Student: How does a nanobody grip a helical surface where greasy side chains lie among charged ones? The target is a HEAT repeat domain-containing protein from a Euryarchaeota archaeon.

Target sequence: MPRDPEREAFVERVKAIDRVFKAGDVDGTLGLLPALMAMGAERPILSQKKSHYVGSLALRCLRKGDAKSAIRFLDFADANIRDDHLIPMLRDERAKFRKEAVRATAPGAATG

Starting nanobody: EVQLVESGGGLVQAGGSLRLSCAASGRTFLDLIMGWFRQAPGKERTFVARIIVFLGITYYADSVKGRFTISRDNAKNTVYLQMNSLKPEDTAIYYCAAPDIASPVFDEYYWGQGTQVTVSS

A model of the two together, with the target as the first chain:
């Protein structure tokens, strides 16, 4: 695969955002994502990495029991990532994460 | 960084079975999305199977559906690929992989060393 500076810059931006997420700052993470989405908007490979990364944020929220934050990341992805640049597996994966997150917030699913 | 170590490859007759193992370390296992790829001689590496470890959700290439099963053992931090009804065209080096989502290092995936599977007719 050819390397290019835009792809490398994208990866560095993800690292910076992920430091904010690892610090527990969901609102800050969400605030930084729009700049990431603007990078390489016409590039299918970057759309796939965007979907993969935001899906990872949602999954990590689900694992911690924070289904509401997972839904916020999934809503962001649905609004900001071009579906026509995604392979079907990534769209299907995001839909499955949403199904699980919604189930976890449904009445009778939580005990607290 | 994720470290992935494959095992379980070997020589088997057509119609036989093998189980590959991939032990993961360096990150929390339940955070991983893991998969198997294979590379036949002179061919590009191709997708075989994928599991979202936390949820147990699986995906398969059409060429292996119904014959291969990916699974996990959370206590052992290990993913398995059960390969049944093996055919000569399944002959390849099989690689365990995990996506490199948050790391700037070179590839989109962390890769294991590979394990050879040879299916004789």
């Amino acid at each position: 695969m050819p390397r290019d500076p835009e792809r490398e810059a994208f990866v560095e931006r993800v690292k910076a955002i992920d430091r904010v997420f690892k610090a527990g700052d969901v609102d800050g993470t969400l605030g930084l994502l729009p700049a990431l989405m603007a990078m390489g908007a016409e590039r299918p490979i970057l759309s796939q990495k965007k979907s993969h990364y935001v899906g990872s944020l949602a999954l990590r929220c689900l694992r911690k029991g924070d289904a509401k934050s997972a839904i916020r990341f999934l809503d962001f992805a649905d609004a900001n990532i071009r579906d026509d640049h995604l392979i079907p597996m990534l769209r299907d994966e995001r839909a499955k994460f949403r199904k699980e997150a919604v189930r976890a917030t449904a009445p009778g699913a939580a005990t607290g | 960084e994720v470290q992935l170590v494959e095992s379980g490859g070997g020589l088997v007759q057509a119609g036989g079975s093998l189980r590959l193992s991939c032990a993961a370390s360096g990150r929390t296992f339940l955070d991983l999305i893991m998969g198997w790829f294979r590379q036949a001689p002179g061919k590009e590496r191709t997708f075989v199977a994928r599991i979202i470890v936390f949820l147990g959700i699986t995906y398969y290439a059409d060429s292996v559906k119904g014959r291969f099963t990916i699974s996990r053992d959370n206590a052992k931090n290990t993913v398995y690929l059960q390969m049944n009804s093996l055919k000569p065209e399944d002959t390849a080096i099989y690689y365990c992989a995990a996506p490199d989502i948050a790391s700037p290092v070179f590839d989109e995936y962390y890769w294991g060393q590979g394990t050879q599977v040879t299916v004789s007719s």

Tutor: It has to cover the greasy patches without stranding charges away from water or a partner. Every structure and effect here is computed, not measured. Numbering runs sequentially along each chain, with no antibody scheme.

Student: For the first round, would F54P+I101Y make the binder better?

Tutor: Probably not; it is predicted to be worse. In the starting design, the binder's F54, in CDR2, rests against target L62 and R63, while I101, in CDR3, meets target S56. The variant has no reliable pose, and either change could be responsible.

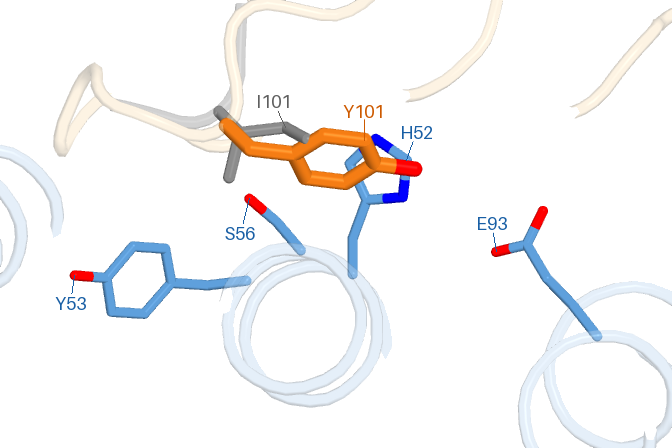
I101Y overlaid on the earlier pose near target H52, Y53, S56 and E93, with the old side chain gray, the new one orange and target residues blue. Here and below, any dashes link polar atoms that lie close in one sampled model; some don't hold up in repeat predictions, and the text doesn't count them.

Student: Before I order F54Y+I101L, does it hurt binding?

Tutor: Yes, predicted binding suffers. These are milder changes, adding a hydroxyl to the ring and moving a branch on the aliphatic side chain. Still, the model cannot place the binder with confidence, and the two effects cannot be separated.

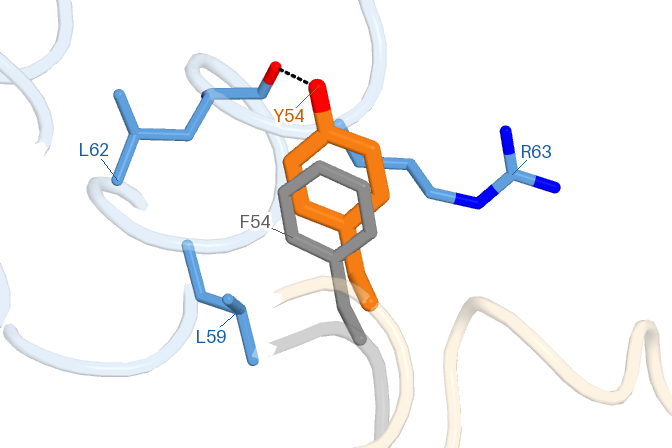
F54Y beside target L59, L62 and R63.

Student: Does binding get worse or better with Y59E?

Tutor: Worse, the model suggests. The binder's Y59, in CDR2, lies against target M89 and E93. Glutamate removes the ring and would put one acid near another, which may explain why no convincing pose emerges.

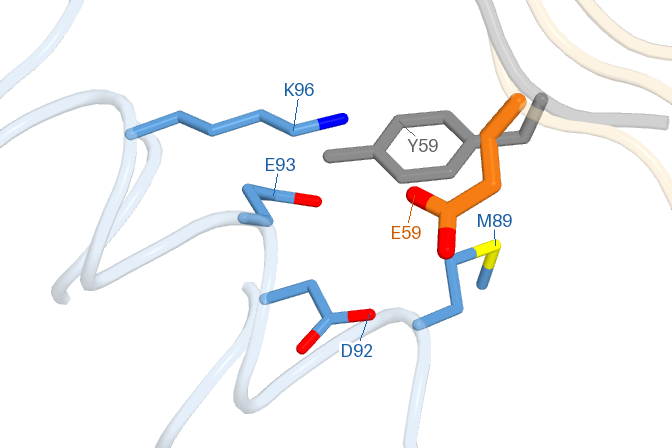
Y59E with target M89, D92, E93 and K96.

Student: Tighter or looser binding after D31N?

Tutor: Looser, by prediction. The binder's D31, in CDR1, forms a salt bridge with target R63. Asparagine is similar in size but neutral, and the pose becomes uncertain, so the charge seems to matter.

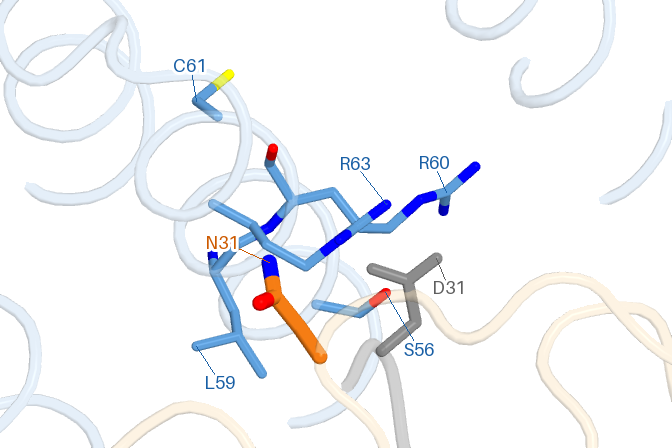
D31N overlaid on the earlier pose near target L59, R60 and R63.

Student: Does L30N+D31Y bind more strongly than the best design so far?

Tutor: No, modelled binding weakens. Both CDR1 residues originally touch target R63, and no dependable pose remains. Losing the acid again could be enough, though a polar residue replacing the leucine may contribute.

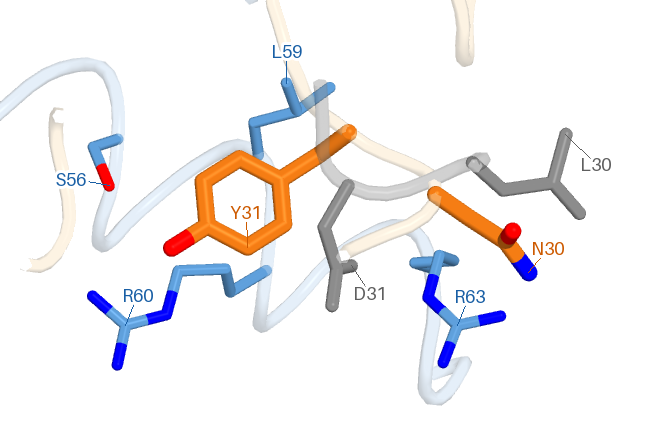
L30N+D31Y overlaid on the earlier pose near target S56, L59, R60 and R63.

Student: Would F54D make a better binder?

Tutor: Probably not; it looks worse in the prediction, which settles on no clear pose. Aspartate might seem a partner for target R63, but the phenylalanine also covers target L62, a job that a small charged group presumably cannot do.

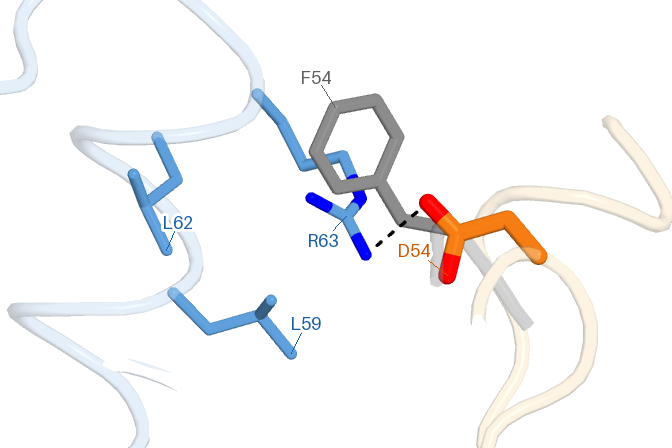
F54D beside target L59, L62 and R63.

Student: If I order R50I+F54T, am I hurting binding?

Tutor: Yes, it is expected to suffer. The binder's R50, in CDR2, leans on target M89 and pairs with the charge of target E93. Isoleucine cannot form that salt bridge, and threonine lacks the ring at 54. The pose is unreliable, and neither change can be singled out.

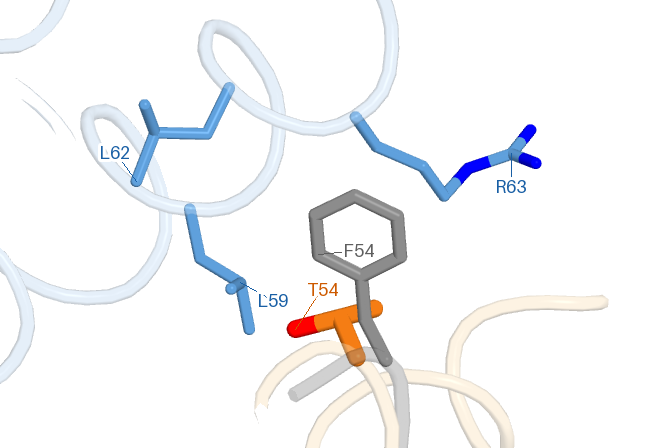
F54T overlaid on the earlier pose near target L59, L62 and R63.

Student: Is binding worse or better with L30Y?

Tutor: Most likely neither; the prediction is about the same. Tyrosine lies against target R63 just as leucine does, so this position appears to accept either bulky side chain. The starting design remains the best design so far.

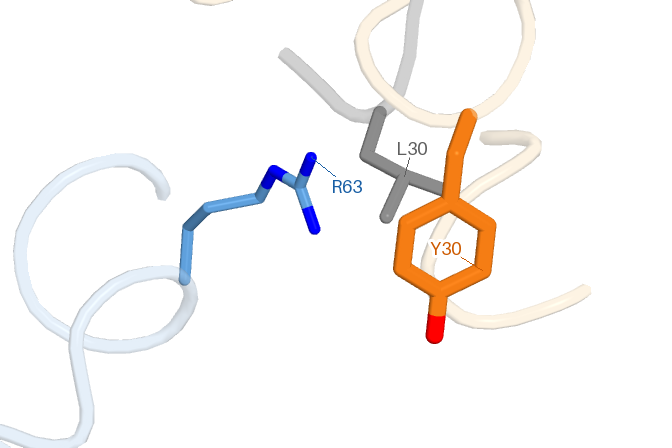
L30Y next to target R63.

Student: Tighter or looser with F54E?

Tutor: Looser, according to the model. Glutamate reaches farther than aspartate, yet again there is no trustworthy pose. Both acids fare poorly, suggesting that covering target L62 and the hydrocarbon stem of R63 matters more here than offering an opposite charge.

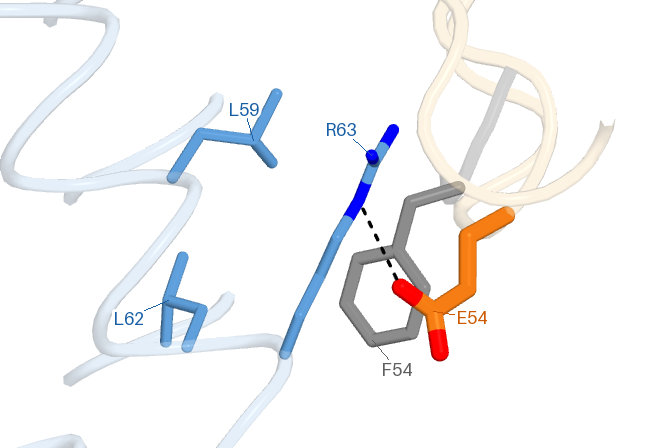
F54E beside target L59, L62 and R63.

Student: Does P104W+V105P bring stronger binding than the best design so far?

Tutor: Yes, stronger binding is predicted, and both CDR3 changes carry forward. The binder's P104 only grazes target V11 and K15, and V105 has no consistent contact. Now W104 sits against target H52 and F97, and P105 against H52, Y53 and S56.

The pose shifts too. Binder I57 reaches target F97, and the backbones of binder T58 and I101 form hydrogen bonds to target K96 and S56, respectively. Binder L30 leaves target R63, R50 leaves M89, and I52 leaves E93. Tryptophan's broad face plausibly suits the target's rings while proline stiffens the loop, but the credit belongs to the pair.

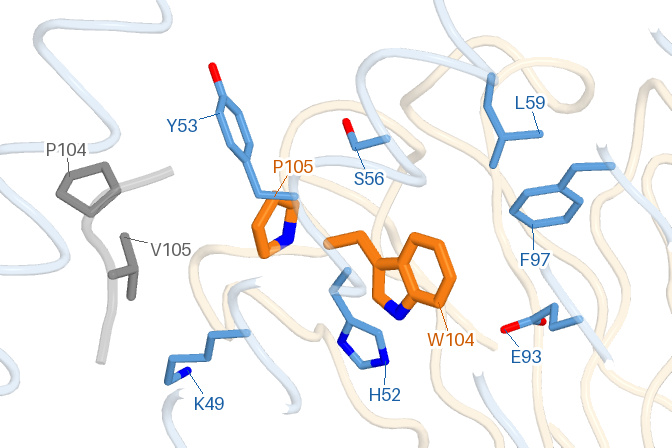
P104W+V105P among target H52, Y53, S56 and F97, with the old binder overlaid on the new pose.

Student: Would adding P99I improve the binder?

Tutor: Probably, yes, and by a large predicted margin, so it carries forward. Position 99 in CDR3 touches target H52 in the starting design, but in the current pose neither proline nor isoleucine holds a steady contact. Elsewhere, binder W104 gains target G55 and S56, P105 loses S56, and L30 returns to target R63. Replacing proline may let the loop settle differently, though the contacts alone don't explain so large a gain.

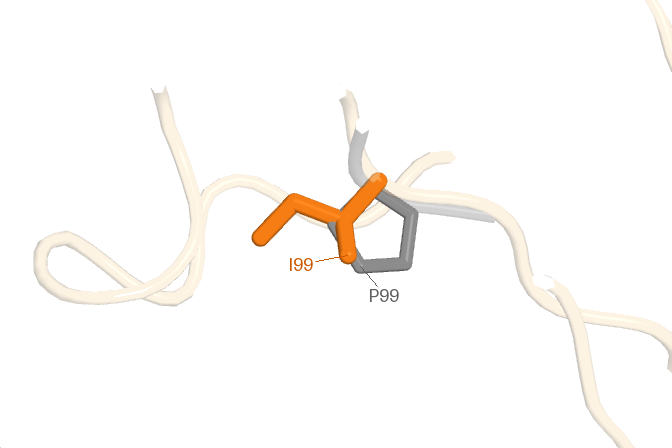
P99I, with no target residue close enough to draw.

Student: Before A102K goes on the order sheet, does it hurt binding?

Tutor: Yes, computed binding is worse. The binder's A102, in CDR3, fits against target R60, whereas lysine only brushes R60 and K22. Binder Y59 gains a hydrogen bond to the backbone of target M89, but I101 loses its bond to S56, L30 leaves R63, and I57 leaves E100. A long positive side chain probably sits badly beside these positive residues.

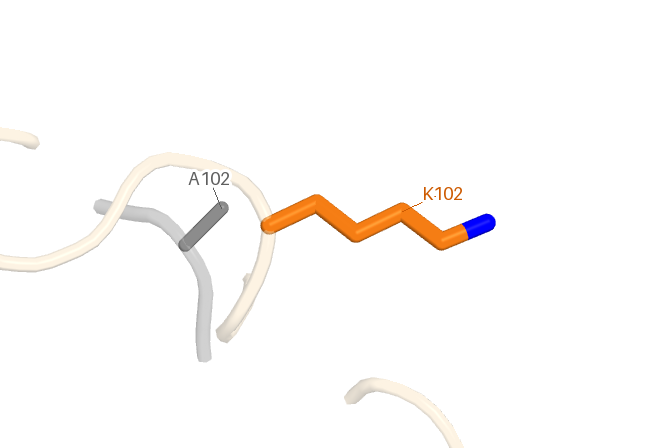
A102K, with the old binder overlaid on the new pose and no target residue close enough to draw.

Student: Does F54L+I101Y make binding worse or better?

Tutor: Worse, the prediction says. Binder F54 now spans target L59, L62 and R63, but leucine keeps only R63. Y101 still meets target S56, L59 and R60, without isoleucine's backbone hydrogen bond to S56. The pose moves: binder L55 picks up target L62 and F97, W104 trades H52 for V11, and I57 and A102 lose E100 and R60, respectively. Either change could drive this.

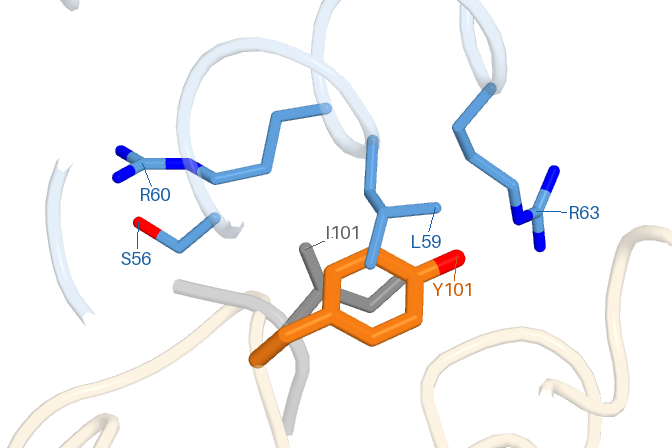
I101Y with target S56, L59, R60 and R63.

Student: Tighter or looser after I52M+L55R?

Tutor: Much looser, as modelled. In CDR2, binder I52 covers target L59 and F97, and L55 touches target E100. Arginine could in principle pair with E100, but no credible pose survives. A charge beside the greasy patch, or flexible methionine replacing a branched residue, might be the cause.

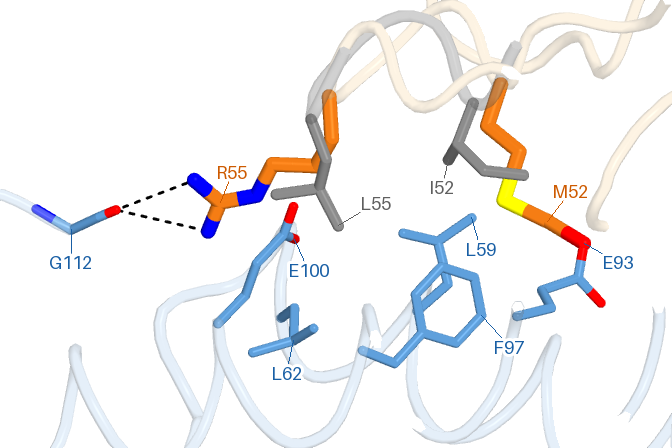
I52M+L55R near target L59, L62, E93, F97 and E100.

Student: Does I57M bind more strongly than the best design so far?

Tutor: No, predicted binding weakens. Binder I57, in CDR2, touches target K96, F97 and E100, and methionine keeps only the first two. Both are hydrophobic, so isoleucine's compact, branched shape is probably what fits.

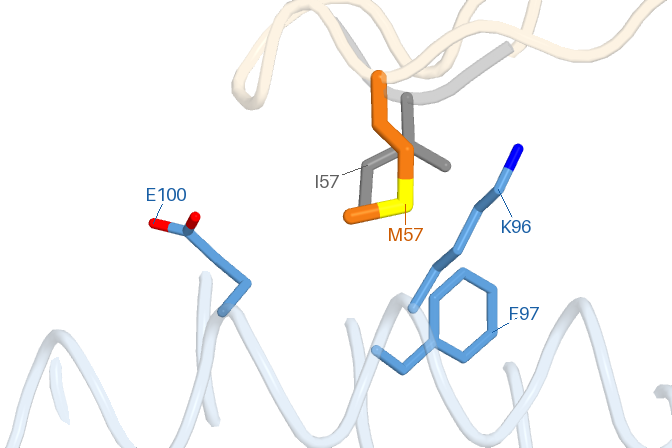
I57M against target K96, F97 and E100.

Student: Would F54I make the binder better?

Tutor: Probably not; the prediction is far worse. Isoleucine keeps target R63 but gives up L59 and L62. Binder I57 also loses target E100, W104 loses G55, and I101 loses its hydrogen bond to S56. With only one change made, this suggests that greasiness is not enough at 54, and that the ring's reach helps seat both loops.

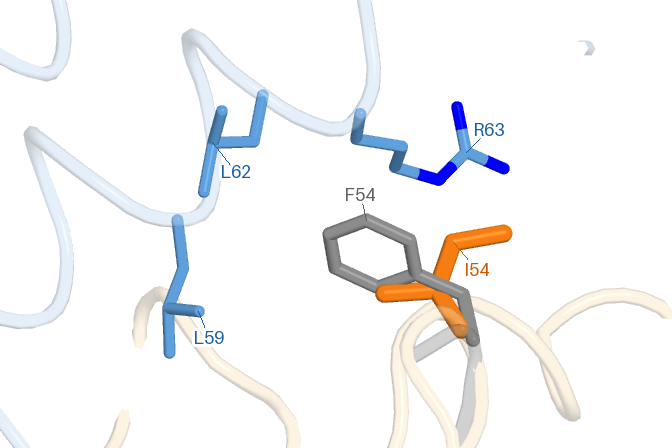
F54I beside target L59, L62 and R63.

Student: Which design is best overall?

Tutor: The one with P99I+P104W+V105P, predicted to be far better than the start, with a confidently modelled interface.

Final nanobody: EVQLVESGGGLVQAGGSLRLSCAASGRTFLDLIMGWFRQAPGKERTFVARIIVFLGITYYADSVKGRFTISRDNAKNTVYLQMNSLKPEDTAIYYCAAIDIASWPFDEYYWGQGTQVTVSS

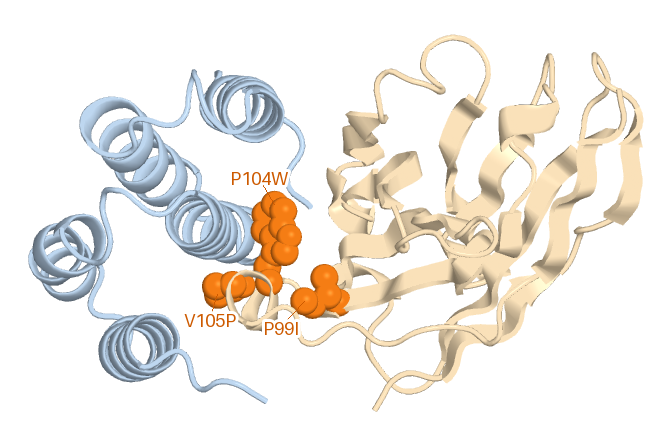
The final complex, with the target pale blue, the binder pale orange and side chains that differ from the start as orange spheres.

Student: So what does this target want from a binder?

Tutor: The predictions favor well-shaped hydrophobic side chains in the middle. That means binder F54 across target L59, L62 and R63, I52 and I57 on target F97, and the ring of Y59 by target M89 and E93. In CDR3 they favor isoleucine at 99, apparently acting indirectly, and W104 together with P105, covering target H52, Y53, L59 and F97. Binder I101 and a small residue at 102 fit against target R60.

Around these sit salt bridges from binder D31 to target R63, R50 to E93, and D107 to K49, while binder F106 covers target V11, V14 and K15. Of those, only D31 is tested alone. Binder position 30 accepts leucine or tyrosine, at least in the starting design.

The predictions argue against neutralizing D31, putting acids at 54 or 59, placing lysine at 102, or swapping F54 or I57 for another side chain merely because it is also greasy.